A phenylalanine on one helix of this thioredoxin reductase, from the Patescibacteria group, sat ringed by side chains from two helices of a 67-residue minibinder. All structures and binding outcomes described here were computed, and none should be taken as an experimental result.

Target sequence: MFDTIIIGAGPAGMTAGIYAARREMKTLIIGKEVGGQVVWASEIENYPGVKKIQSFELIQNFKEHVESFGVEIKTDEVKEIVKKDDFFEIITNNTKYETKTVIVAIGLSPRRLAIKGEEEFAGKGVTYCANCDGPFYRDKEVAVVGGGNSALDAAEMLSKIAKKVYLIHRRDEFKAFEALVSEVKARENIELVLNANISEIKGNTKVEKIEVTNNDGTKKEINVDGVFIEIGRIARTDLVKELAERNERDEILVDEKCRTKTKGLFAAGDVTQIPFKQISSANGQATIAALAAYQYLQLKAGNSADIILDRSIKKNA

Starting binder: LTDEERAALKYLERFALRYMMSREEAFRMIAAFKANPEMRRKVYETAARIRRSGSDDLSPIRAAVSQ

Co-folded model of the target and the binder:
Amino acid sequence: MFDTIIIGAGPAGMTAGIYAARREMKTLIIGKEVGGQVVWASEIENYPGVKKIQSFELIQNFKEHVESFGVEIKTDEVKEIVKKDDFFEIITNNTKYETKTVIVAIGLSPRRLAIKGEEEFAGKGVTYCANCDGPFYRDKEVAVVGGGNSALDAAEMLSKIAKKVYLIHRRDEFKAFEALVSEVKARENIELVLNANISEIKGNTKVEKIEVTNNDGTKKEINVDGVFIEIGRIARTDLVKELAERNERDEILVDEKCRTKTKGLFAAGDVTQIPFKQISSANGQATIAALAAYQYLQLKAGNSADIILDRSIKKNA
Amino acid sequence: LTDEERAALKYLERFALRYMMSREEAFRMIAAFKANPEMRRKVYETAARIRRSGSDDLSPIRAAVSQ
């Protein structure tokens, strides 16, 4: 039985792990990717305390820090959270765990088109990260879906690698920096497919083509080897749909102590309704969630719940 | 590094985070990767196979970085 299980191994999850372990809670972190989405960045310039740092080095700093308190990080996927009377069961792909509290710090996931073929070909030509997968498409034909800065950055980057790039956007105007729009329009191997949407992704064992539906309802097929979906990021919180209230964006609603409607279930970081989603803001919530989980356990045990400020003062070393 | 080698480096970094125990080992391996074209090629080819399979298993990278 753990005192807390933290779901998510990004900066928020590791921060929550540090604070939980400093309160001597029996703590486990479970996440699919150590470092979360930060692993895919190149450099970080907006984390106070360091002017400029490689993403890998920053993640290594977080990992080393949380592990120094004896917290284990398991690379696994949580499939289900089951509330029992006085504890939770956490069911993963490989096993299950029991814990008194849960902290959900899974960040955001790429928004999906929710079209036929998308799920079937995920990892087989459908991808949500141009930086991750783009270099594997040298001399191939690819589609990029979206009209913001990330989609245009992806199209511009892929134009230097792929044979052909189809930039597919539902409108005729982009929501991106003018210089980037101009650069994309100047690339001879980028074809703009405007006022259109992908309606189906097709293939045999991997992506081979897409069906595009124009806003006027007419359709065409385009042969592509890959589809890069760059339409933003959302909370993917089906895991807690029966345990926590969520807003229209499926973000977990939490109070000022990061509590959900379910006692002993907390959430922190980008997965919540927090209005600005940065490493620093996620870490702030993660600190609060860990200390609130400790406070919850103290109150449940009949102890004083006035949380002592954690200022590097060690208890009984 | 080429774009392909940068993508391979990301796979090596993920491998280091998942399977490496120390900071020093991880940075030494990355330095070796940056200095050794054959290691870069092996890691890239392995990453490409992992990518094509749709697998989350990074363990095949271990062979690519071994002497």

That residue was the target's Phe56. The binder's first helix also crossed the target's Trp40 and, with the third helix, met a second patch around Pro135 and Phe136. Each variant was built on and compared with the template, the best design up to that point.

The first variant changed alanine 7 to leucine in helix 1 and phenylalanine 27 to tyrosine in helix 2. Predicted affinity was much higher, and this became the template. Leu7 kept alanine's contacts with the target's Pro135 and Phe136 and also reached Cys132, plausibly filling a hydrophobic space. Tyr27 stayed against Phe56 but left Glu57. Neither change was tested alone.

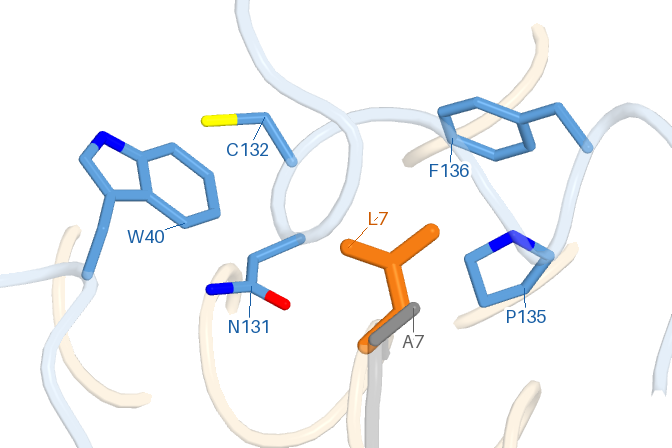
Alanine 7 to leucine beside Cys132, Pro135 and Phe136, with the old side chain gray, the new one orange and target residues blue. Each close-up shows one of several predicted models, with close polar atoms joined by dashes; the text counts only contacts that most of the models share.

Changing tyrosine 11 to isoleucine, glutamate 13 to methionine, arginine 23 to glutamine and alanine 48 to phenylalanine made the modelled interface deteriorate sharply. No reliable binding arrangement emerged. Losing Arg23's salt bridge to the target's Glu64, or crowding Phe136 with a ring at position 48, may have contributed.

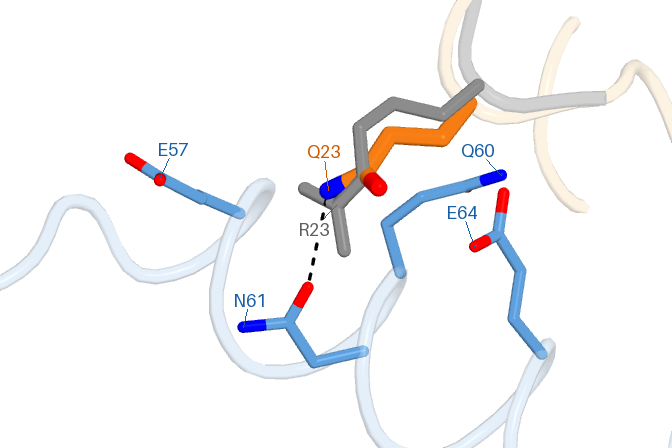
Arginine 23 to glutamine near the target's Glu57, Gln60, Asn61 and Glu64.

With arginine 18 to leucine and tyrosine 27 to glutamate, predicted affinity was lower. Leu18 still touched the target's Thr75 but could not form a salt bridge with Glu33. Glu27 found no stable partner, whereas the tyrosine ring had rested on Phe56.

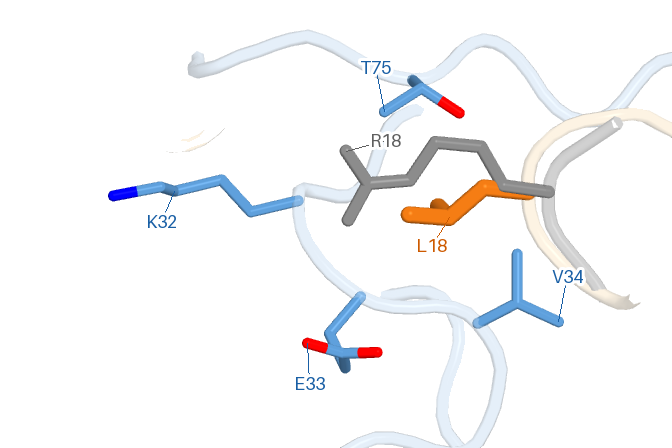
Arginine 18 to leucine near the target's Glu33 and Thr75.

The modelled interface deteriorated with lysine 10 to glutamine and methionine 20 to serine. In helix 1, Lys10 had hydrogen-bonded to the target's Ser55 and the backbone of Val39 and Ala41. The shorter, neutral glutamine kept only the packing against Trp40. Loop position 20 merely grazed Lys63 either way, so the lost bonds seemed the likelier cause.

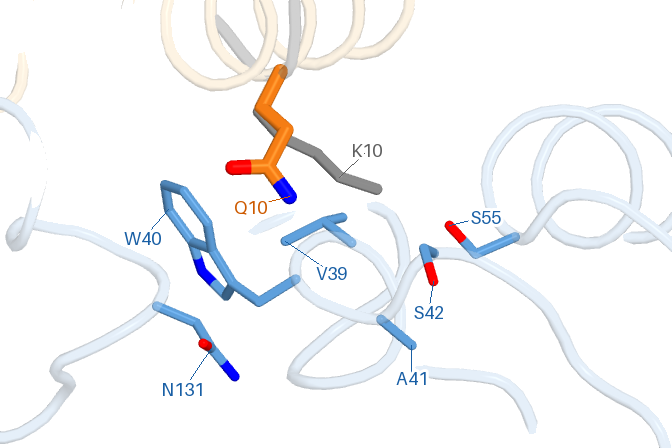
Lysine 10 to glutamine among the target's Val39, Trp40, Ala41 and Ser55.

Another variant combined aspartate 3 to tyrosine, lysine 10 to phenylalanine, arginine 14 to aspartate and tyrosine 27 to leucine. Predicted affinity was far lower, and the binder could not be placed with confidence. The changes removed Lys10's hydrogen-bonding group and reversed the charge facing the target's Glu33, formerly Arg14's partner, though blame could not be assigned.

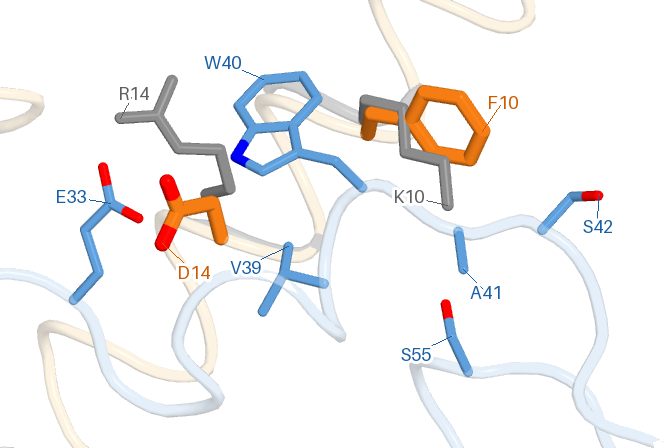
Lysine 10 to phenylalanine and arginine 14 to aspartate near the target's Glu33, Val39 and Trp40.

Glutamate 13 to glutamine left predicted affinity essentially unchanged, and the template stayed. Both side chains lay against the target's Phe56, suggesting that this contact did not need the negative charge.

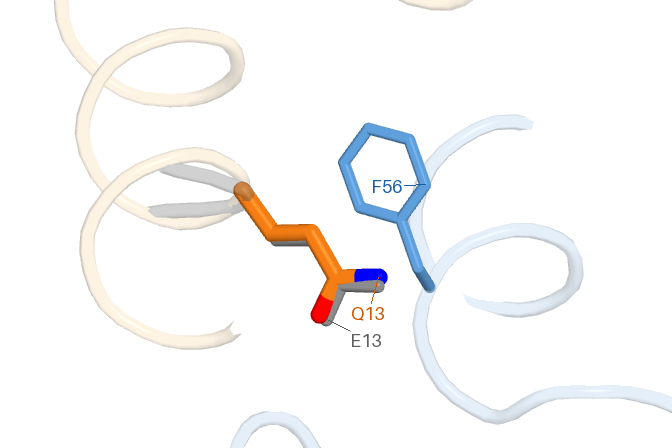
Glutamate 13 to glutamine beside the target's Phe56.

Methionine 20 to histidine improved the modelled interface and was carried forward. Methionine had only brushed the target's Lys63, while histidine packed against it and formed a hydrogen bond. An unprotonated ring nitrogen can accept such a bond from lysine, which probably outweighed the lost contact between the binder's Leu17 and the target's Gln60.

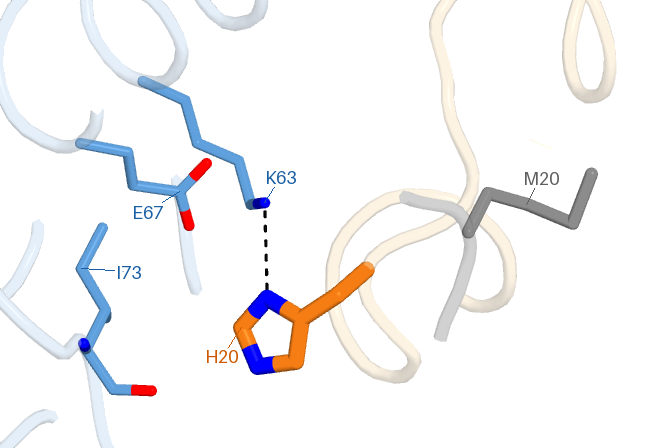
Methionine 20 to histidine near the target's Lys63, Glu67 and Ile73.

Lysine 10 to arginine, paired with glutamate 13 to methionine, gave lower predicted affinity. Arg10 retained the target's Trp40 contact and Ala41 backbone bond but lost the bonds to Val39 and Ser55. Met13 still lay on Phe56. Positive charge alone seemed insufficient at position 10, where lysine's compact tip may have fitted better.

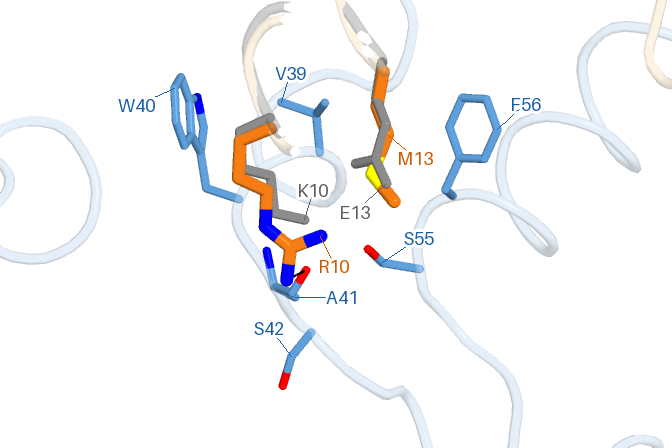
Lysine 10 to arginine and glutamate 13 to methionine near the target's Val39, Ala41, Ser55 and Phe56.

After glutamate 4 to serine and glutamate 13 to lysine, the modelled interface deteriorated. Ser4 scarcely reached the target's Pro135 and Arg138, and the salt bridges from both Glu4 and neighbouring Asp3 to Arg138 disappeared. Lys13 kept its Phe56 contact, so leaving Arg138 without an acidic partner was a plausible cause.

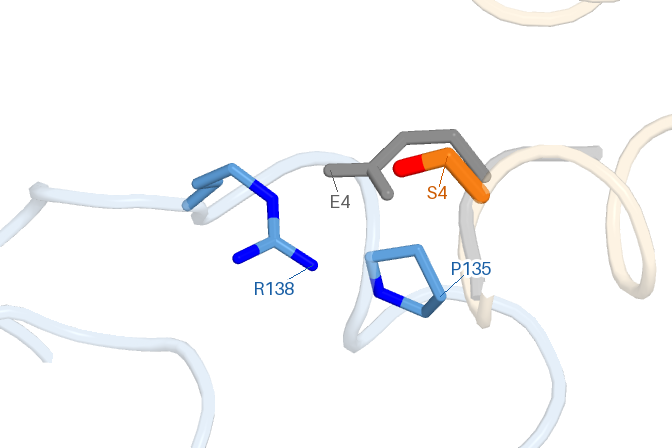
Glutamate 4 to serine beside the target's Pro135 and Arg138.

Predicted affinity was lower with arginine 23 to lysine and alanine 48 to glutamate. Arg23 had touched the target's Gln60, hydrogen-bonded to Asn61 and formed a salt bridge with Glu64, whereas lysine only leaned on Glu64. Glu48 still contacted Phe136, but brought a charge to a hydrophobic surface. Either could have hurt.

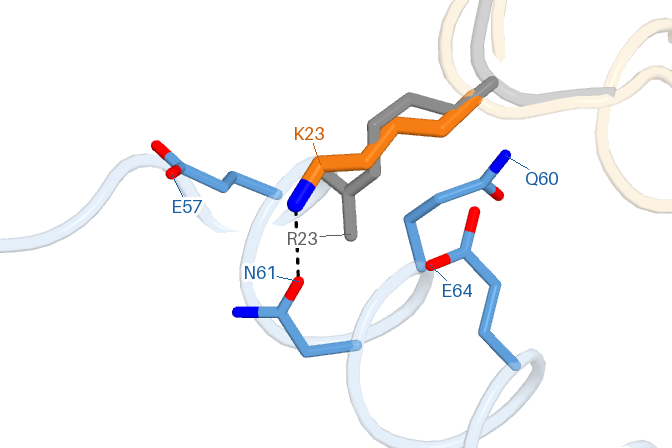
Arginine 23 to lysine near the target's Gln60, Asn61 and Glu64.

Histidine 20 to glutamate made the modelled interface deteriorate. An acid might seem a natural partner for the target's Lys63, yet Glu20 made no lasting contact, forfeiting histidine's packing and hydrogen bond. Repulsion from the target's nearby Glu67 was one possible reason.

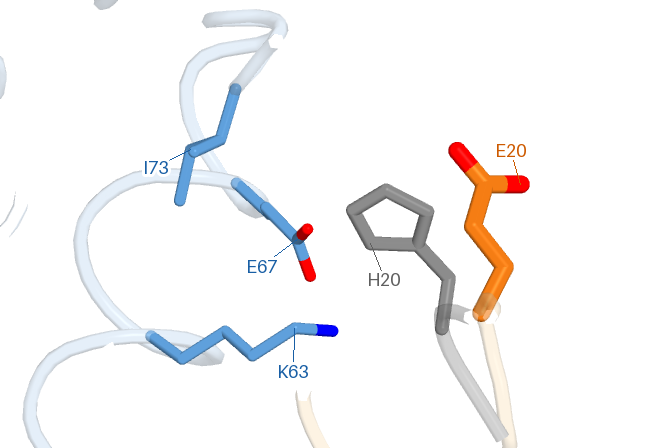
Histidine 20 to glutamate near the target's Lys63 and Glu67.

Aspartate 3 to proline made little difference to predicted affinity and was not adopted. Proline, often tolerated at the start of a helix, gave up the salt bridge to the target's Arg138, kept touching Ile161 and added Pro135. The exchange appeared roughly even.

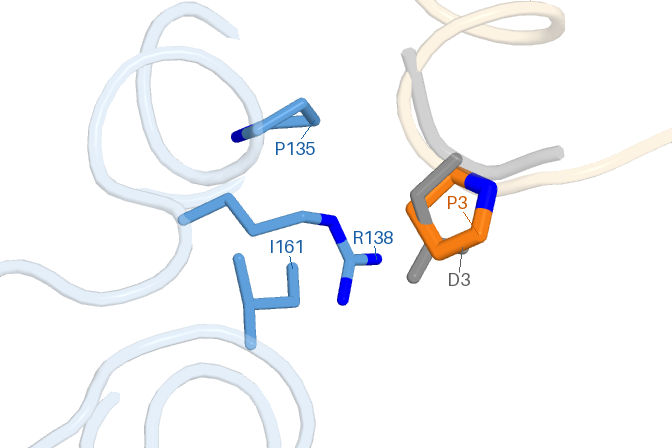
Aspartate 3 to proline near the target's Pro135, Arg138 and Ile161.

Lysine 10 to phenylalanine with histidine 20 to leucine lowered predicted affinity. Phe10 lay against the target's Val39, Trp40 and Cys132, and Leu20 against Lys63, Ile73 and Thr75, but both positions lost their hydrogen bonds. Broader hydrophobic contact apparently did not compensate, even with new backbone bonds around the binder's loop.

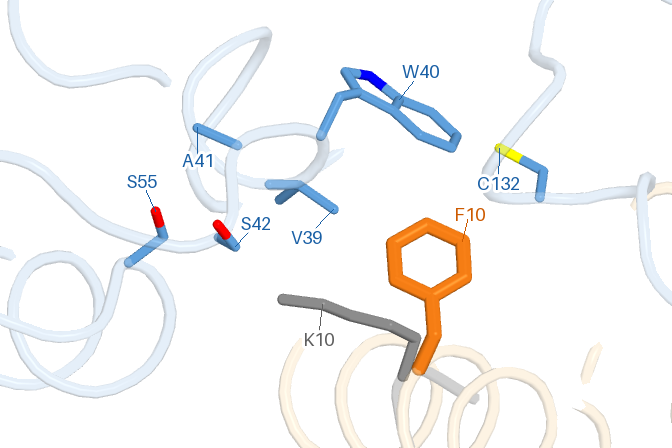
Lysine 10 to phenylalanine near the target's Val39, Trp40 and Cys132.

The next variant changed aspartate 3 to proline, tyrosine 11 to tryptophan, tyrosine 44 to phenylalanine and arginine 52 to phenylalanine. Predicted affinity was higher, and all four entered the template. In helix 3, Arg52 had hardly reached the target, whereas Phe52 settled against its Phe136 and Tyr137. Phe44 traded a backbone hydrogen bond to Pro135 for packing, while Trp11 only skimmed Trp40 and Phe136. Since Pro3 alone had been neutral, the larger aromatic cluster was an attractive but unproven explanation.

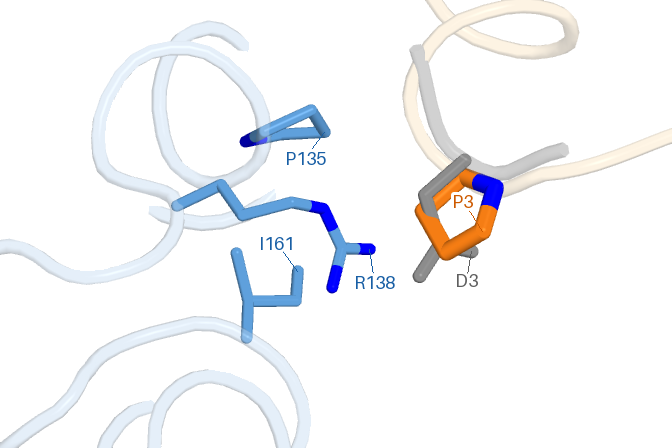
Aspartate 3 to proline beside the target's Pro135, Arg138 and Ile161.

With leucine 7 to phenylalanine, leucine 17 to isoleucine, arginine 51 to tyrosine and phenylalanine 52 to tyrosine, the modelled interface deteriorated greatly. Phe7 additionally reached the target's Asp133, and Ile17 reached Lys63. Tyr51 exchanged the salt bridge to Asp133 for packing and a hydrogen bond to Tyr137, while Tyr52 left Tyr137 and bonded to Phe136's backbone. Crowding was possible, but the contacts did not explain so large a drop.

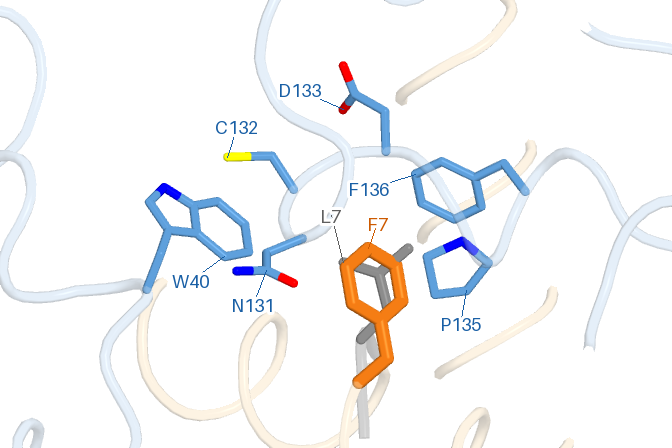
Leucine 7 to phenylalanine near the target's Cys132, Asp133, Pro135 and Phe136.

Glutamate 13 to glutamine, histidine 20 to methionine, tyrosine 27 to phenylalanine and alanine 47 to valine together gave lower predicted affinity. Gln13 and Val47 preserved their contacts, but Met20 lost the hydrogen bond to the target's Lys63. Phe27 no longer engaged the target steadily, whereas Tyr27 had by then both touched Phe56 and hydrogen-bonded to Gln60. Those losses probably mattered most.

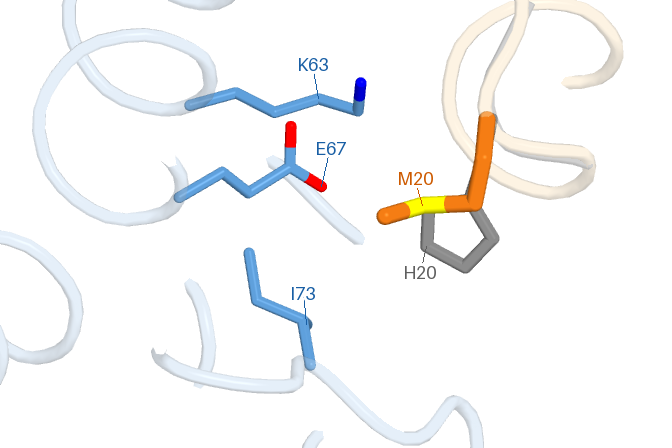
Histidine 20 to methionine near the target's Lys63 and Glu67.

The best design carried Pro3, Leu7, Trp11, His20, Tyr27, Phe44 and Phe52. Its interface was confidently modelled, with predicted affinity far higher than at the start.

Final binder: LTPEERLALKWLERFALRYHMSREEAYRMIAAFKANPEMRRKVFETAARIRFSGSDDLSPIRAAVSQ

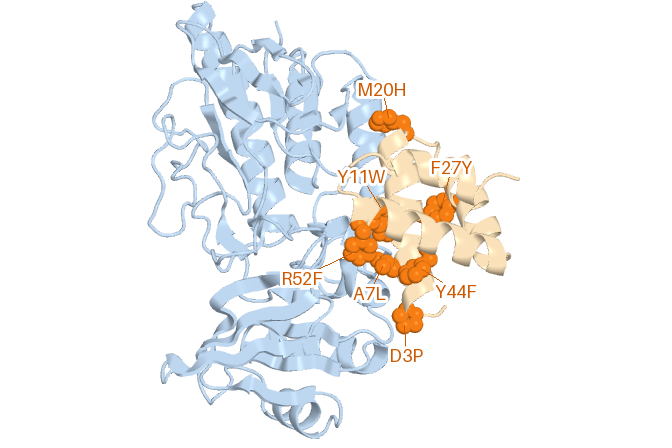
The whole final complex, with the target pale blue, the binder pale orange and side chains that differ from the start as orange spheres.

The predictions favored hydrophobic cover for both target phenylalanines: the binder's Ala16, Leu17, Ala26, Tyr27 and Ile30 around Phe56, and Leu7, Phe44, Ala47, Ala48 and Phe52 around Phe136. Between and beside these patches, they favored well-fitted polar side chains, with Lys10 for the target's Val39, Ala41 and Ser55, and His20 for Lys63. The binder's Glu4, Arg14, Arg23 and Arg51 supplied opposite charges for the target's Arg138, Glu33, Glu64 and Asp133, respectively. Position 3 tolerated proline and position 13 glutamine. The models argued against glutamate at position 20 and, from combined changes only, against replacing Lys10 or Arg23, putting acids against the phenylalanines, or trading specific polar bonds for extra bulk.